# Redesigning a minibinder for a DUF596 protein

The target was a DUF596 domain-containing protein from Pasteurellaceae.

Target sequence: MLEKMSEAQYKRIVEENRGLVLDGLFANFQECYGDIRDKPEIKEMFLELMADLMKTGELKLATKGKFLEGSIEEQIDLFRQAWPDHYDDKELEYDIDHLWWITYAPAGAVWIWEDGYEDWT

Starting minibinder: MKKYYKFENRGVFIEISDEDVIVYLRIKDKKYVYYFPKEESKKVIEDLFNSPNAVLEPIEEVPEDLLELGKEILN

Modelled complex:
């Protein structure tokens, strides 16, 4: 099962990627912790990172200019439901590194800064 | 005849022709090129234009540095 990220790992990932689109955040996450094709646990580890960022108020999810509704867990479950059942970078729907995030993912990132500024990606 | 589109406020550019669809990505300092042949073009176009995050605008041309990368990768 997935292990919790250490506080140091969490801070490093967040500090280096604040303001980045989700597909970019995911790509950098994999560079640090492993390729999802080799380590299927990367899926749930990344979703946990998203949930933690939402719990701290640093990240919100939005589509078509509107924030997603529902609890954090309900919003993360949308990503679980939409997540591809296999990966293939030659097919848009299965390109988990980039094109899936652009086309099939339920939402994109809005980063919330300490002064309340909303950084829409 | 080629047609070009860009996702509003994103580094995503699309080149559509009768023969294929090419998608160019710019994320921070990294660039990516995806090629989709004719038999896949209809589905790819539908997925891109119907994307929940799609606000596509016609443009005159994809940025030159992305086009050059496409030439290197796609030969």
């Amino acid at each position: 099962m997935l292990e919790k990220m250490s506080e140091a790992q969490y801070k490093r990932i967040v500090e280096e990627n604040r303001g980045l689109v989700l597909d970019g955040l995911f790509a950098n996450f994999q560079e640090c912790y492993g390729d999802i094709r080799d380590k299927p646990e990367i899926k749930e580890m990344f979703l946990e990172l998203m949930a933690d960022l939402m719990k701290t108020g640093e990240l919100k999810l939005a589509t078509k200019g509107k924030f997603l509704e529902g609890s954090i867990e309900e919003q993360i479950d949308l990503f679980r439901q939409a997540w591809p059942d296999h990966y293939d970078d030659k097919e848009l729907e299965y390109d988990i590194d980039h094109l899936w995030w652009i086309t099939y993912a339920p939402a994109g990132a809005v980063w919330i800064w300490e002064d309340g500024y909303e950084d829409w990606t | 005849m080629k047609k070009y589109y860009k996702f509003e406020n994103r580094g995503v550019f699309i080149e559509i022709s009768d023969e294929d669809v090419i998608v160019y990505l710019r994320i921070k300092d990294k660039k990516y090129v995806y090629y989709f042949p004719k038999e896949e073009s209809k589905k790819v176009i539908e997925d891109l234009f119907n994307s929940p995050n799609a606000v596509l605008e016609p443009i005159e041309e994809v940025p030159e540095d992305l086009l050059e990368l496409g030439k290197e990768i796609l030969n």

All structures and binding outcomes here were computed predictions, not measurements.

## R10D/Y34I/S51I

The R10D/Y34I/S51I mutant was predicted to bind far more loosely than the starting design. Originally, binder R10 formed a salt bridge with target D23, Y34 hydrogen-bonded to target D95, and S51 to the backbone of target I102. The replacements reversed a charge and removed both hydroxyls, but the mutant could not be placed reliably, and no single change could be blamed.

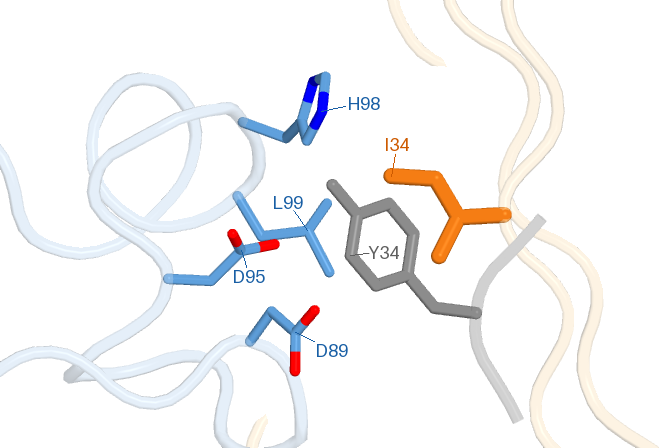
Binder Y34I, with the old side chain in gray, the new one in orange, and target D89, D95, H98 and L99 in blue. Throughout, dashed lines are the polar contacts of just the one model drawn; a bond that most other predictions lack is treated as absent in the text.

## D47F/P52Q/N53Q

With D47F/P52Q/N53Q, the modelled binder held the target more loosely than the starting design, still the current lead. Binder D47 had hydrogen-bonded to target Y104, while N53 and the P52 backbone bonded to target T63. The new complex was too uncertain to show what became of those bonds.

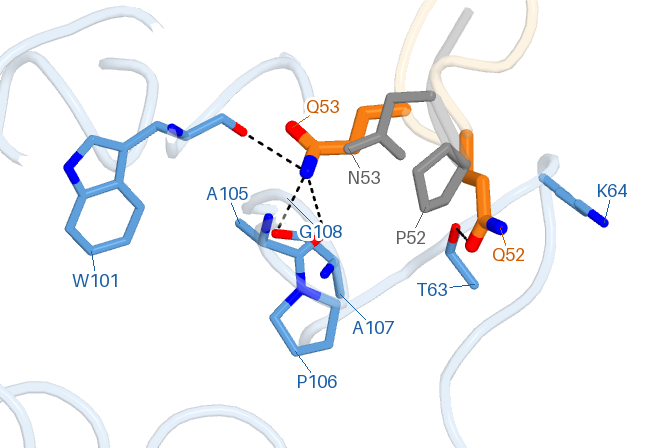
Binder P52Q and N53Q, shown with target T63, K64, W101 and A105 through G108.

## R10L/L25E/Y34W

The predicted affinity of R10L/L25E/Y34W stayed about level with the current lead, which was retained. Binder L10 gave up the salt bridge to target D23, and E25 traded leucine's nonpolar contacts for a spot near that same acid. W34 still lay against target H98 and L99 but lacked the bond to D95. New contacts, from binder V12 to target I102 and binder K28 to target L20, may have offset these losses.

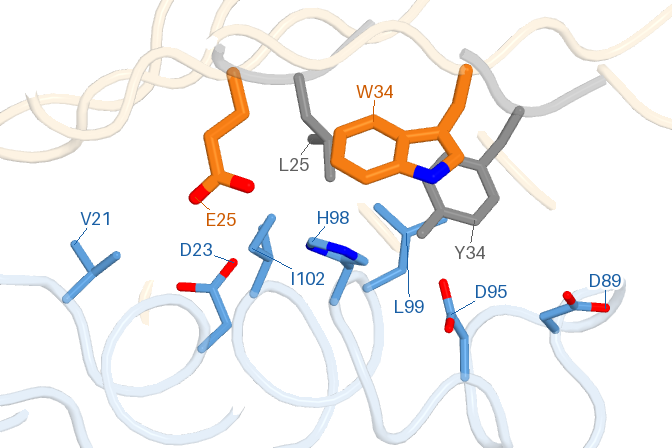
Binder Y34W and L25E, with target D23, D95, H98, L99 and I102.

## K43I/D47L/L48R

Next came K43I/D47L/L48R, a looser binder than the current lead by prediction. In the binder's first helix, K43 and D47 had hydrogen-bonded to target Y104, and L48 had rested against target L92. No dependable arrangement emerged, but the replacements plausibly put nonpolar groups where polar ones suited, and a charge against a leucine.

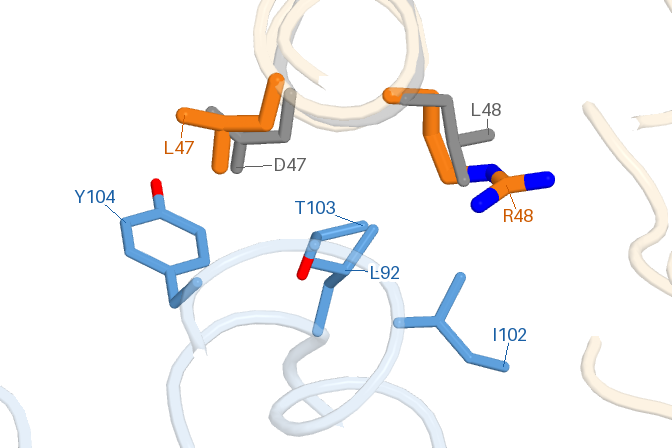
Binder D47L and L48R overlaid on the earlier design's pose, with target L92, I102, T103 and Y104.

## V23M/K30S/V44Y

V23M/K30S/V44Y weakened predicted binding. On the binder's strands, V23 had grazed target L99 and K30 had paired with target E31, while helical V44 met target L92. Losing a salt bridge or crowding those leucines could have hurt, though the model was too unsure of the complex to tell.

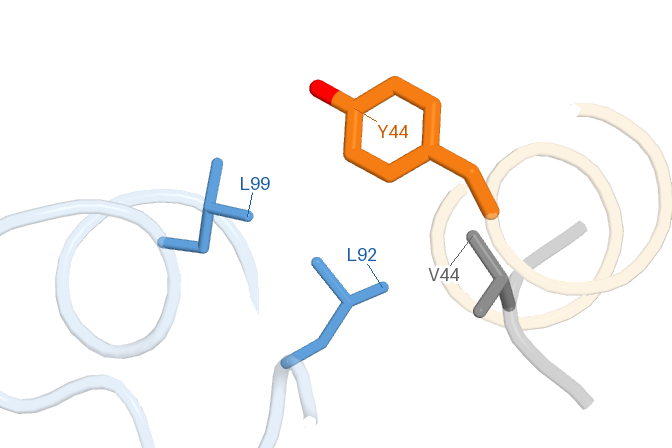
Binder V44Y beside target L92 and L99.

## L48H

The computed effect of L48H on binding was negative. This isolated the binder leucine that leaned on target L92. The mutant's placement was unreliable, but a polar ring was probably a poor substitute in a leucine-to-leucine contact.

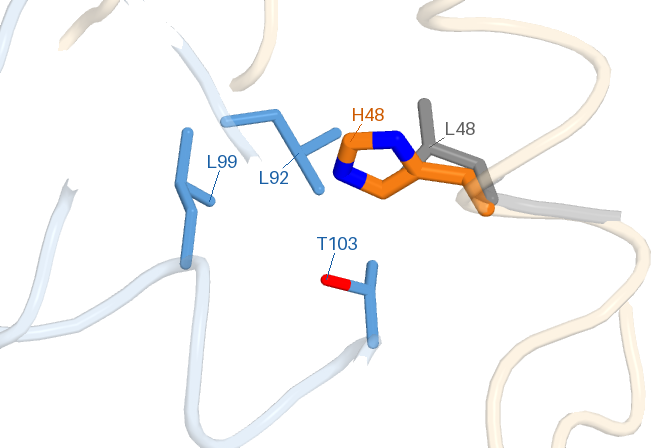
Binder L48H superimposed on the earlier design's pose, with target L92, L99 and T103.

## F7V/R10K/P52S

F7V/R10K/P52S came out roughly on par with the current lead in predicted binding and was not kept. Shrinking binder F7 removed its contact with target I102. K10 stayed against target V21 but bonded to the backbone of T121 instead of pairing with D23, and S52 only brushed the target around T63. A new hydrogen bond from binder N53 to the backbone of target W101 may have helped compensate.

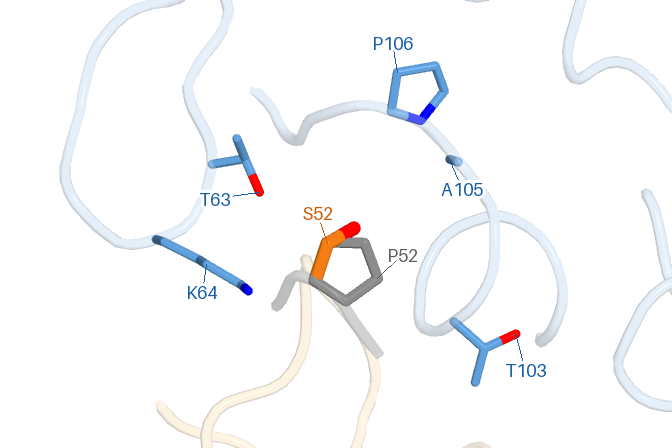
Binder P52S with target T63, K64, T103, A105 and P106.

## I27R

With I27R, the binder was predicted to grip the target more tightly, and this mutant became the current lead. The isoleucine, on the binder's third strand, had only skimmed the target around D23. Arginine, longer and positively charged, formed a salt bridge with that aspartate, the likely source of the gain. Binder R10 meanwhile left target D23 for the backbone of T121.

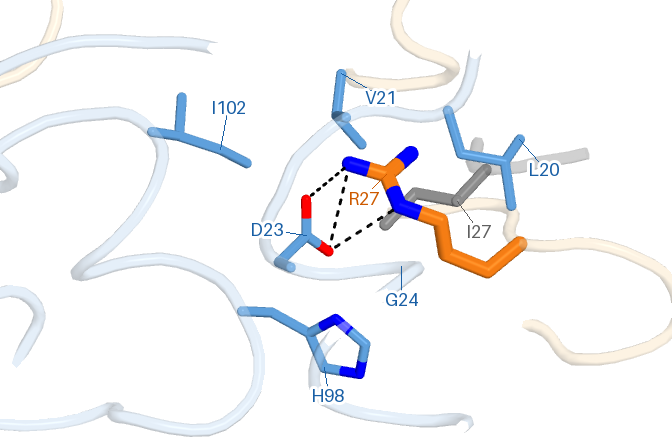
Binder I27R among target L20, V21, D23, G24 and H98.

## R27H/F36H/K43E

The expected affinity of R27H/F36H/K43E sank far below the current lead. In that lead, binder R27 paired with target D23, F36 covered target L92 and L99, and K43 reached target E93 and Y104. The mutant had no trustworthy placement, but removing positive charges from an acidic interface and making a nonpolar contact polar could both have contributed.

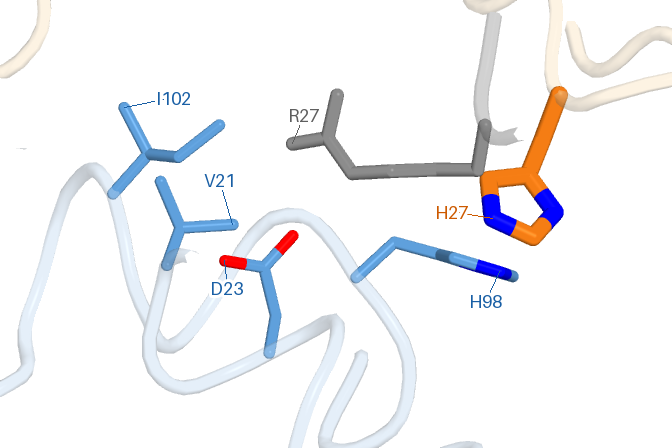
Binder R27H with target V21, D23, H98 and I102.

## P52K

P52K gave a binder predicted to be about as tight as the current lead, and was set aside. The lysine kept this loop position's backbone hydrogen bond to target T63, which needs no particular side chain. Proline's contacts with target K64 and T103 disappeared, while binder Y34 regained contact with target H98.

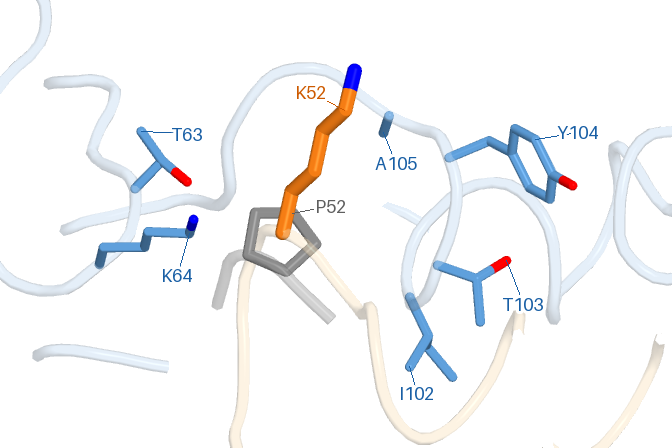
Binder P52K near target T63, K64 and T103.

## R10K/L25A/K31P

R10K/L25A/K31P reduced modelled binding. Binder K10 preserved the bond to the target T121 backbone, but A25 hardly reached target H98, where leucine had sat snugly. Position 31 made no lasting contact either way. Still, proline can distort a strand, which might explain why neighboring binder K30 lost its salt bridge to target E31.

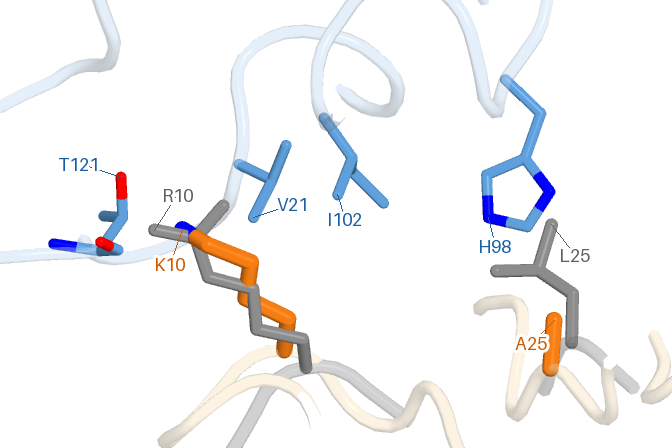
Binder R10K and L25A with target V21, H98, I102 and T121.

## R27E

R27E had a negative effect on predicted binding. The glutamate hydrogen-bonded to target H98 and the G24 backbone, but put a negative charge beside D23, where arginine had made a salt bridge. Binder R10 returned to target D23, apparently without making up for the reversal.

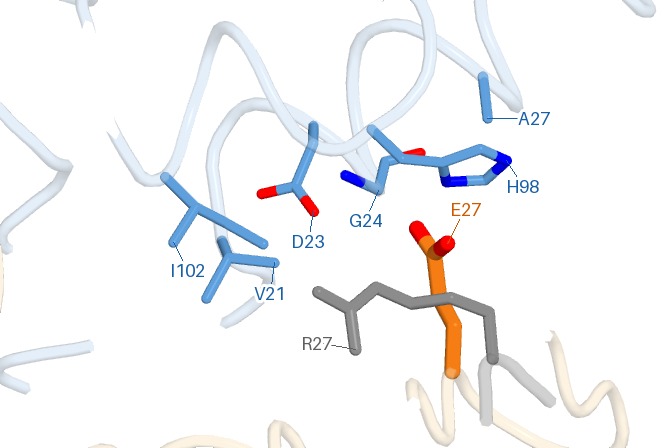
Binder R27E with target V21, D23, G24 and H98.

## R27M/K28H/Y34F

The R27M/K28H/Y34F mutant was computed to be looser than the current lead. Binder M27 lay against target D23 and G24, H28 settled on target L20, and F34 contacted target H98 and L99. However, methionine could not pair with the charge of target D23, and phenylalanine lacked the hydroxyl that had bonded to target D95. The added packing seemingly did not repay the polar losses.

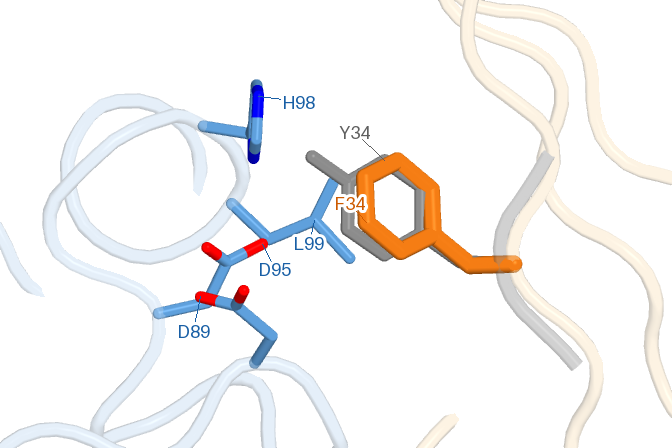
Binder Y34F alongside target D89, D95, H98 and L99.

## L48W

With L48W, the binder was predicted to hold on far more loosely. No credible complex showed what replaced the leucine's contact with target L92, but tryptophan was probably too bulky. Together with the histidine and arginine mutants, this suggested that both size and nonpolar character mattered here.

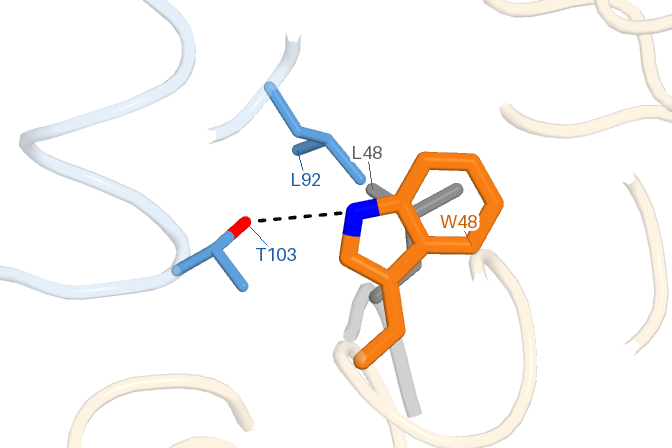
Binder L48W with target L92 and T103.

## L25I/E40K/P52K

The predicted affinity of L25I/E40K/P52K rose above the current lead, and all three replacements were carried forward. Binder E40, in the first helix, had made no persistent contact, whereas K40 formed a salt bridge with target E91 and bonded to the K90 backbone. I25 touched target L99 as well as H98, and the K52 backbone bonded to target T63 and T103. Since P52K alone had been neutral, the new charge pair was an appealing explanation, but E40K was never tested separately.

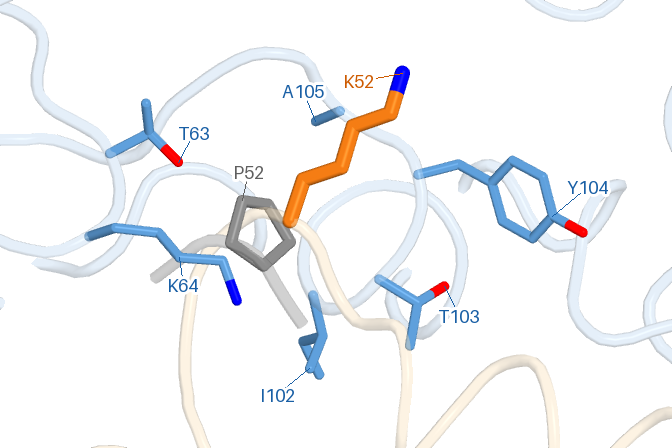
Binder P52K with target T63, K64 and I102 through A105.

## D47L

D47L produced a far looser binder than the current lead in the prediction. Leucine kept this helix position's packing against target L92 and Y104, and even removed a negative charge near target E93. It could not, however, hydrogen-bond to target Y104. That bond was apparently worth much more than relief from the repulsion.

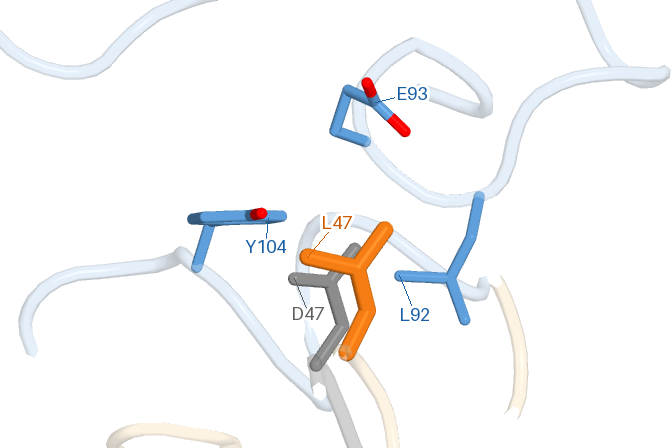
Binder D47L beside target L92, E93 and Y104.

## R10G/A54G/E72K

R10G/A54G/E72K strengthened predicted binding and became the current lead. Binder G10 lost the bond to the target T121 backbone and only grazed V21. Neither loop position 54 nor position 72, in the second helix, touched the target consistently before or after. Elsewhere, binder K30 gained a hydrogen bond to target N28 but neared the like-charged target R12. These contacts did not explain the improvement.

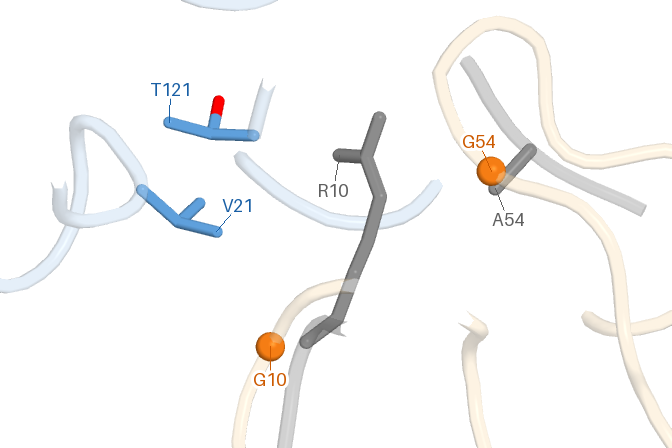
Binder R10G and A54G, with target V21 and T121.

## The final design and what the target wants

The best design was R10G/L25I/I27R/E40K/P52K/A54G/E72K. Its interface was modelled with confidence, and it was predicted to bind far better than the start.

Final sequence: MKKYYKFENGGVFIEISDEDVIVYIRRKDKKYVYYFPKEKSKKVIEDLFNSKNGVLEPIEEVPEDLLELGKKILN

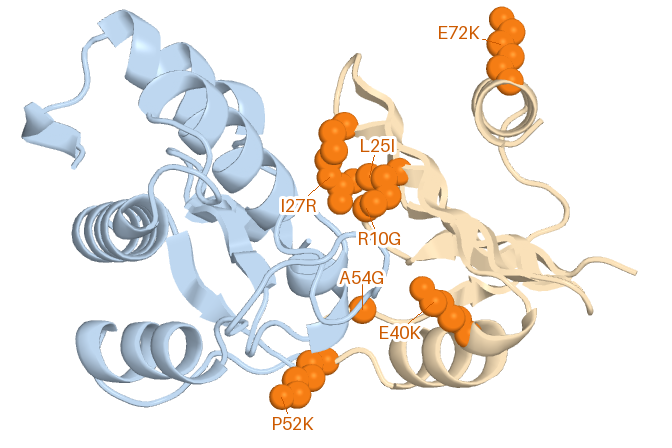
The whole final complex, with the target in pale blue, the binder in pale orange, and side chains that differ from the start as orange spheres.

The predictions favored positive binder side chains facing the target's acids. Arginine at 27, opposite target D23, had the clearest support. Lysines at 30 and 40 paired with target E31 and E91, though neither was tested alone.

They also favored nonpolar packing against target L92, H98, L99 and I102. Binder position 48 did best as leucine, 25 suited leucine or isoleucine, and aromatic rings at 7, 32, 34 and 36 completed the surface. Among the hydrogen bonds, the one from binder D47 to target Y104 looked most worth protecting. Binder Y34, K43, S51 and N53 supplied others, while loop positions 10 and 52 accepted several side chains.

The changes to avoid, by these predictions, were an acid at binder position 27, a polar or oversized residue at 48, and a nonpolar replacement for D47, even one that kept its packing.